Designing an antibody Fv against a SKP1 component protein

How can one binder satisfy a surface where acids and lysines sit among nonpolar side chains? It must cover the greasy parts without leaving buried charges unpaired. That is the problem this site poses on the target, a SKP1 component POZ domain-containing protein from Ochrophyta. All structures and binding outcomes here are computed predictions, with no laboratory measurement behind them.

Target sequence: MLHPNLQVSKEGDDFPVDIDVARMSELVKGMLDEDNDDDEDTEIPLPNVKAAVLRKVIEFCQHHKGEPMTEIEKPLKSARMGEVVQKWYADFVNVEQVLLFELILAANYMDIKPLLDLTCATVASMIKGKTPEEIRKNVQYCK

Starting Fv: VH: QVQLQQSGPELEKPGASVKISCKASGYTFTDFWMNWVKQSHGKSLEWIGLINPKKGRASYNQKFRGKATLTVDKSSSTAYMDLLSLTSEDSAVYFCARPDEYHEGFEYWGSGTPVTVSS VL: DIELTQSPAIMSASPGEKVTMTCSASSSGLMIHWYQQKSGTSPKRWIYDTSNLASGVPGRFSGSGSGNSYSLTISSVEAEDDATYYCQQTKILPYTFGSGTKVEIK

The two are predicted to dock like this:
């Protein structure tokens, strides 16, 4: 029987996540690989990630496990995310700007490359016609 | 105002154990992880571990597994650290520390609990 | 474990001088914070996430850095800046601290 890990948010909320889904995060994967303990459940502290954001991250990782995201080419060939990635992923990032930036921060913190690529591409599609100052302030982790 | 009030200095013999307390006030105790830090005389700070006060589960620096045990009492908003099988290497000042609401470093620190282990 | 190497270990400065201390990390992509500690007291968060000043920190302090190298600068030191400064990373467990830079004001 697989023992799910418990990802613990900034607020202390528990999120049970299947190990194969959790390993999409290189940060969590590193914690799981260093744990030799036979304990029933492994707690993974993620004190930098809000519960609402972690819920979205887990949703992304669960979907990606079943339907991996199309690799995003650089430079972007379209400003329309539905033309860059599958519809589910385009819909996933169609969120309020604050949440989008929180997802960038979480993807960077947890080292989830497909999520970082998706959220950064979404911001890139938004920046056509915007000043570099507006962009630089909010996307320091997108290169 | 957020305050972390630590128990007073301890003087112990090798092989003894001590329990250090950290009473939190001015915020909702279960909303923030509690960290513990060791500072040896004039030396660098060492992170011991952190504890989720809602569930009382701790994660430790491997260096301190078997030496330190972290617990909480939610009803008194108090975090505890037990140090076991004391040696002179355990002589230090021990701090509890709480992160800020965005988890960007340790915003509040306890006053520190000196522990002296005399041979 | 992530190693944070602070340099110099000790420095002296006269009031009005500019001082800079460094924190070199063994890995990139970290969240780096700085603490000020005066003798016999608890550390105080001074700079967080590379460059943000904590509440109440004088404007003469600044932080910078990226990749593996981070700095704390005091543009014009004052007597009250006599303290030890520690860097810390909080991304990869176990969290780790640098060994400190002691600043002595003459």
């Amino acid at each position: 029987m697989l023992h799910p890990n418990l990802q613990v948010s900034k607020e202390g909320d528990d999120f049970p996540v299947d190990i194969d889904v959790a390993r999409m995060s290189e940060l969590v994967k590193g914690m799981l690989d260093e744990d030799n303990d036979d304990d029933e459940d492994t707690e993974i502290p993620l004190p930098n990630v809000k519960a609402a954001v972690l819920r979205k991250v887990i949703e992304f990782c669960q979907h990606h496990k079943g339907e991996p995201m199309t690799e995003i080419e650089k430079p972007l060939k379209s400003a329309r995310m539905g033309e860059v990635v599958q519809k589910w992923y385009a819909d996933f990032v169609n969120v309020e700007q604050v949440l989008l930036f929180e997802l960038i921060l979480a993807a960077n913190y947890m080292d989830i490359k497909p999520l970082l690529d998706l959220t950064c591409a979404t911001v890139a599609s938004m920046i056509k016609g915007k000043t570099p100052e507006e962009i630089r302030k909010n996307v320091q982790y997108c290169k | 105002q957020v305050q972390l009030q630590q128990s007073g200095p301890e003087l112990e013999k090798p092989g003894a154990s001590v329990k250090i307390s950290c009473k939190a006030s001015g915020y909702t105790f279960t909303d923030f992880w509690m960290n513990w830090v060791k500072q040896s005389h004039g030396k660098s700070l060492e992170w011991i571990g952190l504890i989720n006060p809602k569930k009382g589960r701790a994660s430790y620096n491997q260096k301190f597994r078997g030496k330190a045990t972290l617990t909480v009492d939610k009803s008194s908003s108090t975090a505890y650290m037990d140090l076991l099988s004391l040696t002179s290497e355990d002589s230090a000042v021990y701090f509890c520390a709480r992160p800020d609401e965005y988890h960007e470093g340790f915003e509040y620190w306890g006053s520190g609990t000196p522990v002296t282990v005399s041979s | 474990d992530i190693e944070l190497t602070q340099s110099p270990a000790i420095m002296s400065a006269s009031p009005g001088e500019k001082v800079t201390m460094t924190c070199s990390a063994s890995s990139s992509g970290l969240m780096i914070h700085w603490y000020q500690q005066k003798s016999g007291t608890s550390p105080k968060r001074w700079i967080y996430d590379t460059s943000n000043l904590a509440s109440g920190v004088p404007g003469r302090f600044s932080g910078s850095g990226s990749g593996n190298s981070y700095s704390l600068t005091i543009s014009s030191v004052e007597a009250e800046d006599d303290a030890t400064y520690y860097c810390q990373q909080t991304k990869i467990l176990p969290y780790t601290f640098g060994s400190g830079t002691k600043v002595e004001i003459k």

Numbering runs sequentially along each chain. Binder residues are marked VH or VL, and unmarked ones are the target's. Each trial changes the incumbent, the best design so far.

At the outset, VH Trp33 rests against Val8, Pro45 and Pro47. VH Lys54, VH Lys55 and VH Arg57 form salt bridges with Asp13, Asp14 and Glu43 respectively, while VL Lys91 pairs with Asp111.

1. What happens with VH Phe32Tyr and VH His103Phe? The modelled interface improves greatly, and this becomes the incumbent. In CDR-H1, the tyrosine lies against Lys10, where phenylalanine had no lasting contact. In CDR-H3, VH residue 103 moves from Pro47 and Asn48 to Leu105 and Tyr141, plausible partners for a nonpolar ring. VH Glu101 also gains a salt bridge to Lys50, and VH Tyr102 a backbone hydrogen bond to Asn48. Neither change can be credited alone.

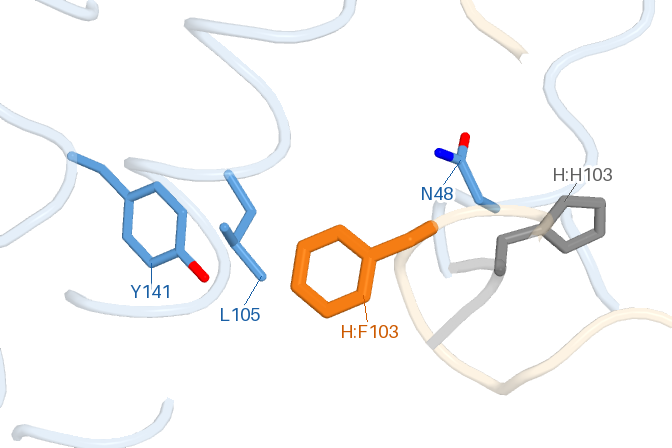
VH His103Phe, with the old side chain gray, the new one orange, and target Asn48, Leu105 and Tyr141 blue. Each close-up shows one of several predicted models, with close polar atoms joined by dashes; a bond that most other predictions lack is treated as absent in the text.

2. How do VH Lys54Asn and VH Glu101Ile fare? By the model, the variant is far less likely to bind, and it cannot be placed reliably. The old residues form salt bridges with Asp13 and Lys50 respectively. Neutral replacements can keep neither, which may explain the loss.

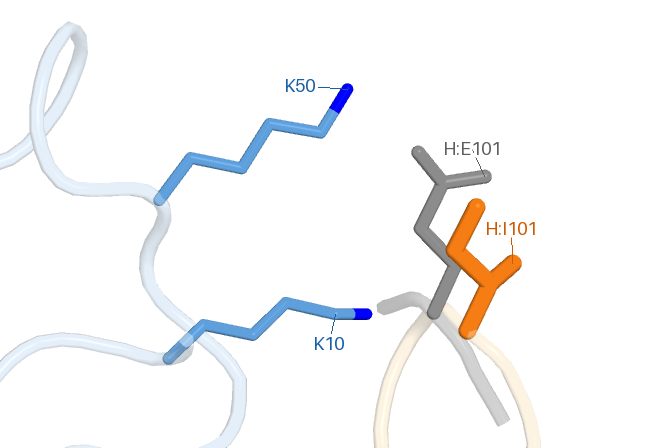
VH Glu101Ile with target Lys10 and Lys50.

3. What comes of VH Thr30Gln with VH Tyr102Ile? The modelled interface deteriorates sharply. VH Tyr102 lies against Glu102 and Leu105 and hydrogen-bonds to that glutamate, whereas isoleucine, lacking ring and hydroxyl, only grazes Lys10, Asn48 and Leu105. The salt bridge to Lys50 also disappears. VH residue 30 brushes Glu11 either way, so losing the tyrosine is the likelier cause.

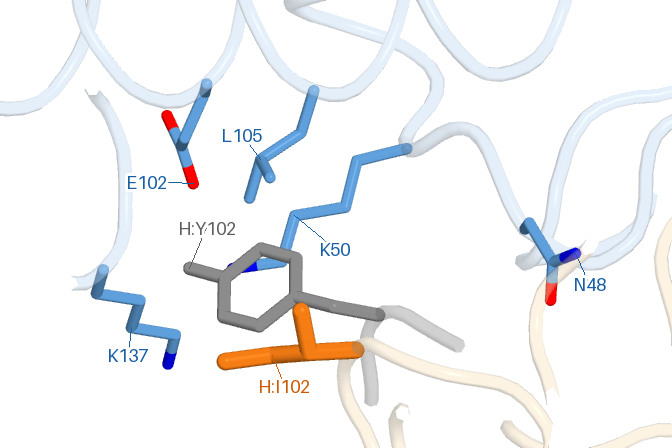
VH Tyr102Ile with target Asn48, Lys50, Glu102 and Leu105.

4. And VH Thr30Arg with VH Asn52Tyr? Predicted binding becomes much less likely, and no dependable pose emerges. The original threonine only skims Glu11, and the asparagine Val8 and Gly12. Larger side chains might crowd this stretch of the target, but such faint contacts do not establish a cause.

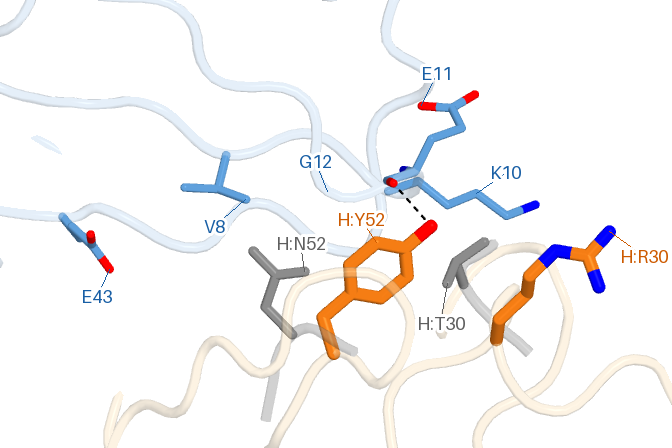
VH Asn52Tyr and VH Thr30Arg with target Val8, Glu11 and Gly12.

5. What follows from VH Thr30Met and VL Tyr95Pro? There is a large deterioration in the modelled interface. Their light contacts, with Glu11 and Pro47 respectively, vanish. Despite some new packing elsewhere, VH Trp33 loses its hydrogen bond to Ser9 and its packing against Lys10, and VH Lys55 loses Asp14. Proline may distort CDR-L3 and disturb the neighbouring loops.

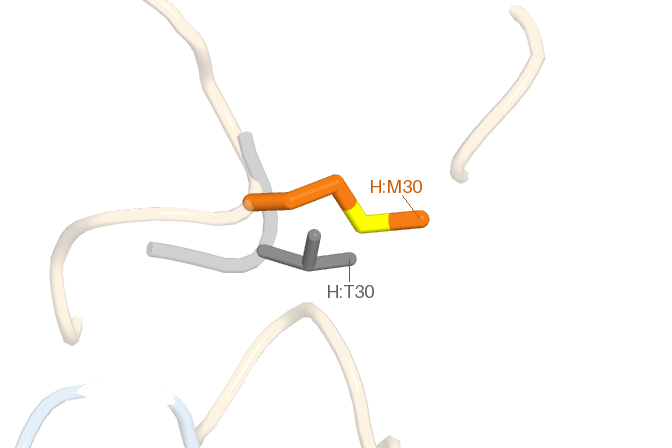
VH Thr30Met, with no target residue near enough to draw.

6. What if VH Leu50Asp accompanies VH Phe103Met? The design is far less likely to bind, by the model, and its placement is uncertain. Aspartate puts a charge where leucine lightly meets the nonpolar Pro45 and Pro47, while flexible methionine replaces the ring against Leu105 and Tyr141. Either could be costly.

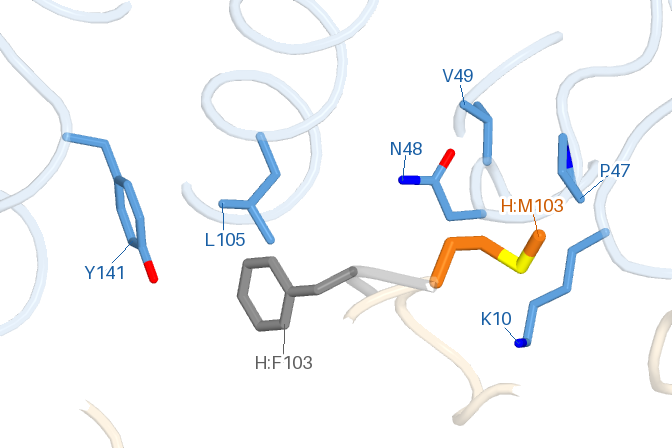
VH Phe103Met laid onto the incumbent's pose, with target Pro47, Leu105 and Tyr141.

7. How does the design respond to VH Tyr102Arg and VH Glu104Asp? Its modelled interface deteriorates. Arginine keeps contact with Leu105 and forms a salt bridge with Glu102, and aspartate stays by Pro47 and Asn48. However, VH Glu101 loses Lys50 and VH Phe103 leaves Leu105, so the new charge pair apparently fails to repay the disruption beside it.

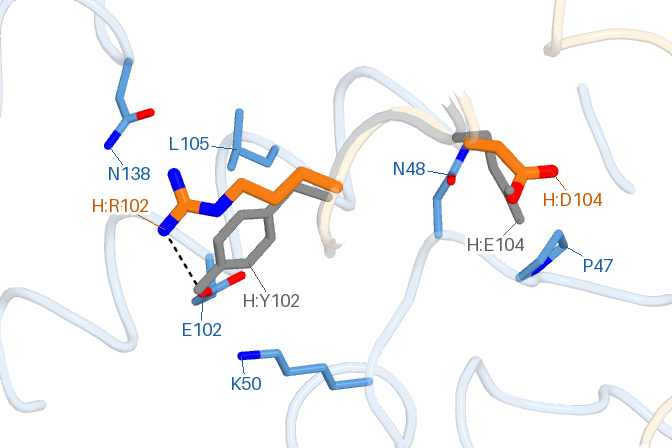
VH Tyr102Arg and VH Glu104Asp with target Pro47, Asn48, Glu102 and Leu105.

8. What do VH Asp100Ser and VL Lys91Val do? They make binding much less likely in the model, which finds no trustworthy pose. The aspartate only grazes Lys10, but the lysine lies along Tyr109 and pairs with Asp111. Valine has neither that reach nor that charge, making it the stronger suspect.

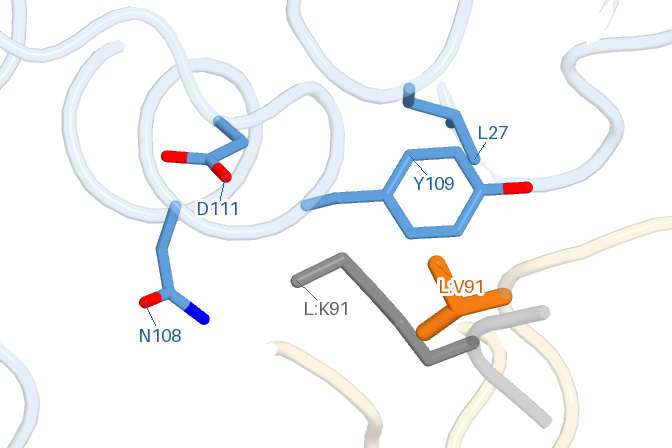
VL Lys91Val with target Leu27, Asn108, Tyr109 and Asp111.

9. What about VH Lys54His with VH Glu104Tyr? The modelled interface deteriorates. Histidine gives up Gly12 and the Asp13 salt bridge, and VH Lys55 switches to Asp13 at the expense of Asp14, suggesting that the two acids are best served by two lysines. The tyrosine trades packing against Pro47 and Asn48 for glancing contact with Leu105 and Tyr141.

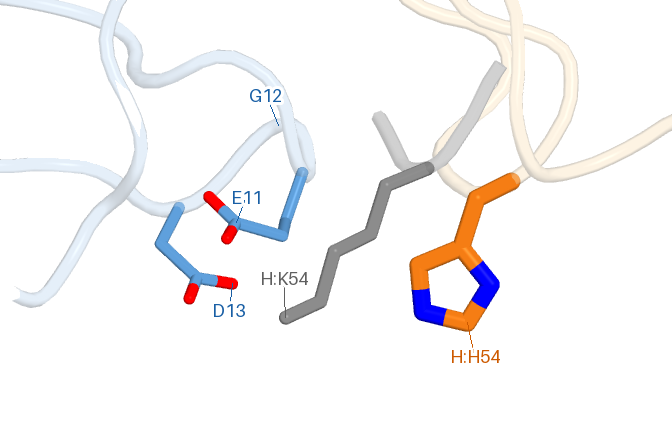
VH Lys54His with target Glu11, Gly12 and Asp13.

10. Where do VH Trp33Asp and VL Lys91Ser lead? By the model, to a design far less likely to bind, with no reliable pose. Tryptophan spans Val8, Lys10, Pro45 and Pro47 and hydrogen-bonds to the backbone of Ser9 and Lys10. A small acid is presumably a poor substitute on that largely nonpolar surface, and serine cannot keep the Asp111 salt bridge.

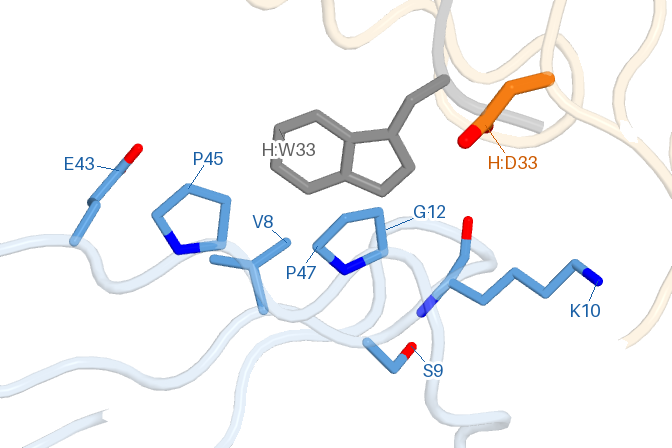
VH Trp33Asp with target Val8, Ser9, Lys10, Pro45 and Pro47.

11. What is the effect of VH Arg57Pro and VH Phe103Trp? The modelled interface deteriorates greatly. Proline retains little of arginine's contact with Glu43, and tryptophan settles on Pro47 and Asn48 instead of Leu105 and Tyr141. The binder shifts, and CDR-H1 loses its packing against Lys10. The larger ring, the constrained backbone or both may be responsible.

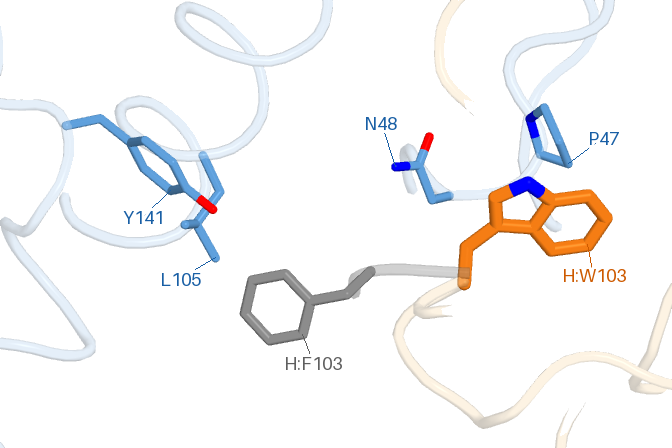
VH Phe103Trp with target Pro47, Asn48, Leu105 and Tyr141.

12. How does VH Lys54His fare alongside VH Phe103Lys? Binding is much less likely, by the model, and the pose is unresolved. One change removes the lysine paired with Asp13, and the other offers a charge to Leu105 and Tyr141. The larger drop than in trial 9 hints that this patch disfavors lysine, though the comparison does not isolate it.

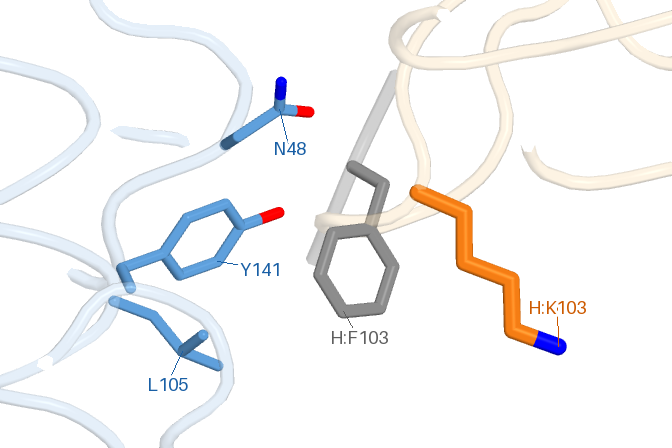
VH Phe103Lys with target Asn48, Leu105 and Tyr141.

13. What results from VH Tyr102Gly and VH Glu104Thr? The modelled interface deteriorates severely. Neither new residue keeps a steady contact, where the old pair engaged Glu102, Leu105, Pro47 and Asn48. VH Glu101 also lets go of Lys50, and VH Phe103 of Leu105. As in trials 3 and 7, the tyrosine seems to help position its neighbours.

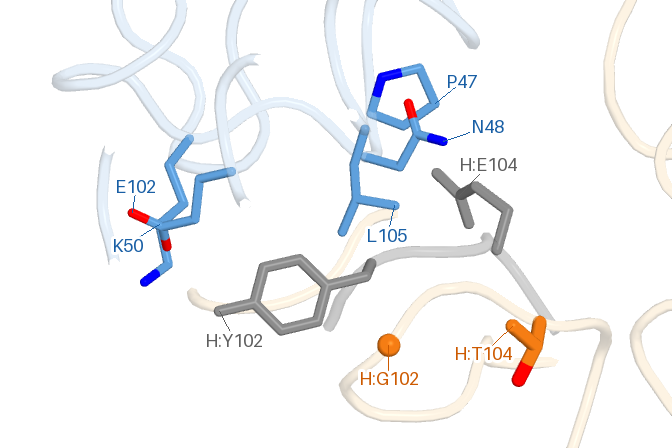
VH Tyr102Gly and VH Glu104Thr with target Pro47, Asn48, Glu102 and Leu105.

14. And VH Ser59Phe with VL Asp49Ser? The variant is about as likely to bind, by the model, so the incumbent stays. Phenylalanine covers Glu43 and Pro45, where serine scarcely reached Pro45. Meanwhile the VL Asp49 hydrogen bond to Tyr141 goes, as does CDR-H1 packing against Lys10. Gains and losses may cancel.

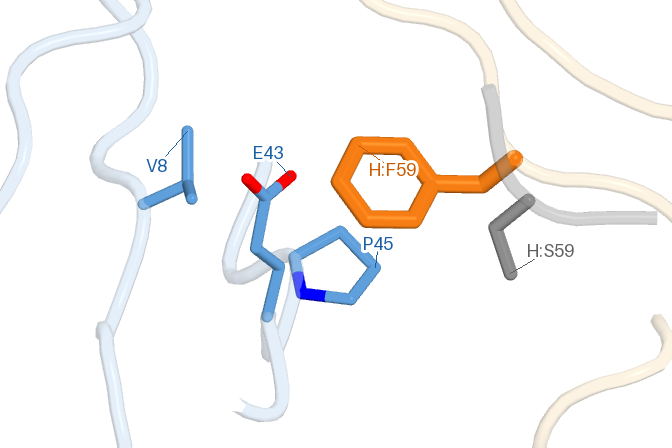
VH Ser59Phe with target Val8, Glu43 and Pro45.

15. What happens with VH Phe103Tyr and VH Glu104Gly? The modelled interface improves, and both changes pass into the incumbent. The contacts at these positions do not explain why: tyrosine keeps Leu105 but not Tyr141, and glycine merely brushes Asn48, where glutamate lay against it and Pro47. VH Tyr102 also loses its backbone hydrogen bond to Asn48. Perhaps glycine relaxes the loop or removes a poorly paired charge.

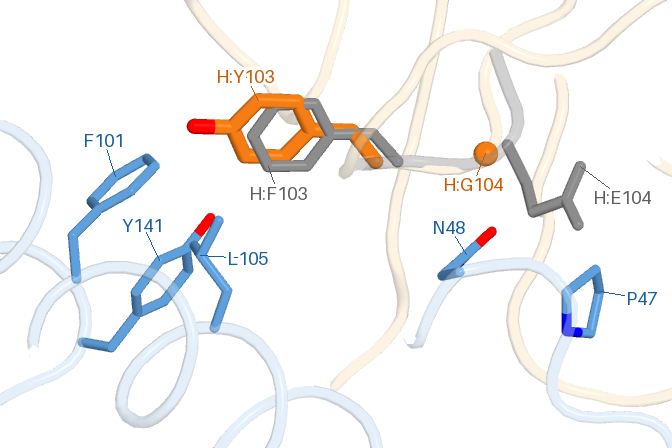
VH Phe103Tyr and VH Glu104Gly with target Pro47, Asn48, Leu105 and Tyr141.

16. What do VL Ser51His and VL Thr90Asn bring? The modelled interface is essentially unchanged, and neither is kept. Histidine drops a faint contact with Gln140, while asparagine skims Asn48 and Tyr109 just as threonine does. Both positions appear peripheral.

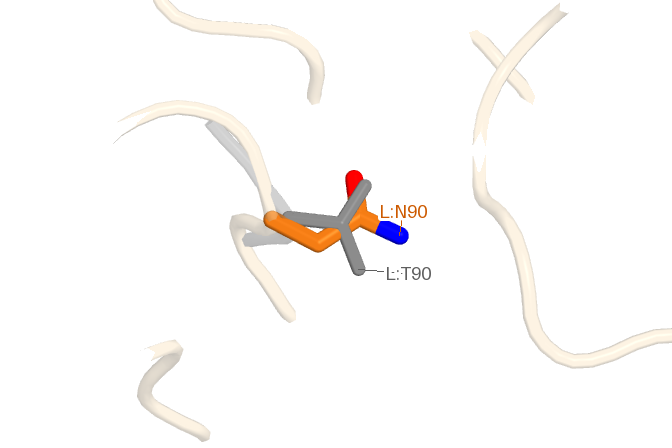
VL Thr90Asn, with no target residue close enough to show.

17. How do VH Trp33Thr and VL Asn52Gln turn out? The design is less likely to bind, by the model. Threonine reduces tryptophan's broad coverage to light touches on Lys10 and Pro47, and glutamine only just reaches Lys137 and Gln140, where asparagine had no steady partner. VH Leu50 and VH Asn52 gain packing, perhaps compensating in part, but the Asp14 salt bridge is lost.

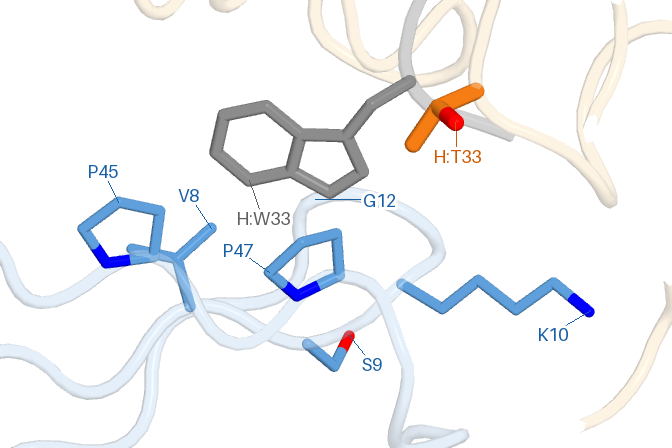
VH Trp33Thr with target Val8, Lys10, Pro45 and Pro47.

Which design is best overall? It is the one from trial 15, which carries VH Phe32Tyr, VH His103Tyr and VH Glu104Gly relative to the start. By the model, it is far more likely to bind than the starting Fv, and its interface is predicted with confidence.

Final Fv: VH: QVQLQQSGPELEKPGASVKISCKASGYTFTDYWMNWVKQSHGKSLEWIGLINPKKGRASYNQKFRGKATLTVDKSSSTAYMDLLSLTSEDSAVYFCARPDEYYGGFEYWGSGTPVTVSS VL: DIELTQSPAIMSASPGEKVTMTCSASSSGLMIHWYQQKSGTSPKRWIYDTSNLASGVPGRFSGSGSGNSYSLTISSVEAEDDATYYCQQTKILPYTFGSGTKVEIK

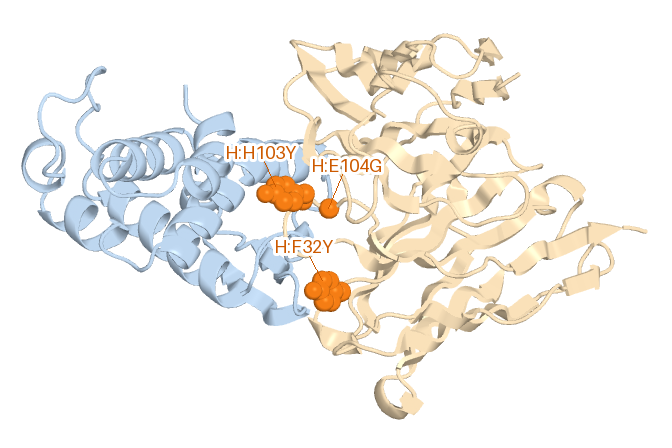
The whole final complex, with the target pale blue, the binder pale orange and side chains that differ from the start as orange spheres.

What does this target want from a binder? The predictions favor aromatic packing flanked by matched charges. VH Trp33 covers Val8, Lys10, Pro45 and Pro47, with VH Tyr32 also against Lys10. VH Tyr102 lies against Phe101 and Leu105 and hydrogen-bonds to Lys50 and Glu102. Phenylalanine or tyrosine at VH position 103 meets Leu105, and the best combination tried is tyrosine followed by glycine.

Around these rings, the favored design keeps VH Lys54, VH Lys55, VH Arg57 and VL Lys91 opposite Asp13, Asp14, Glu43 and Asp111, and VH Glu101 opposite Lys50. The predictions disfavor variants that remove these charges, lose the rings at VH positions 33 or 102, put methionine, lysine or tryptophan at VH position 103, or introduce proline at VH position 57 or VL position 95. Because every trial pairs two changes, each single-position preference remains an inference.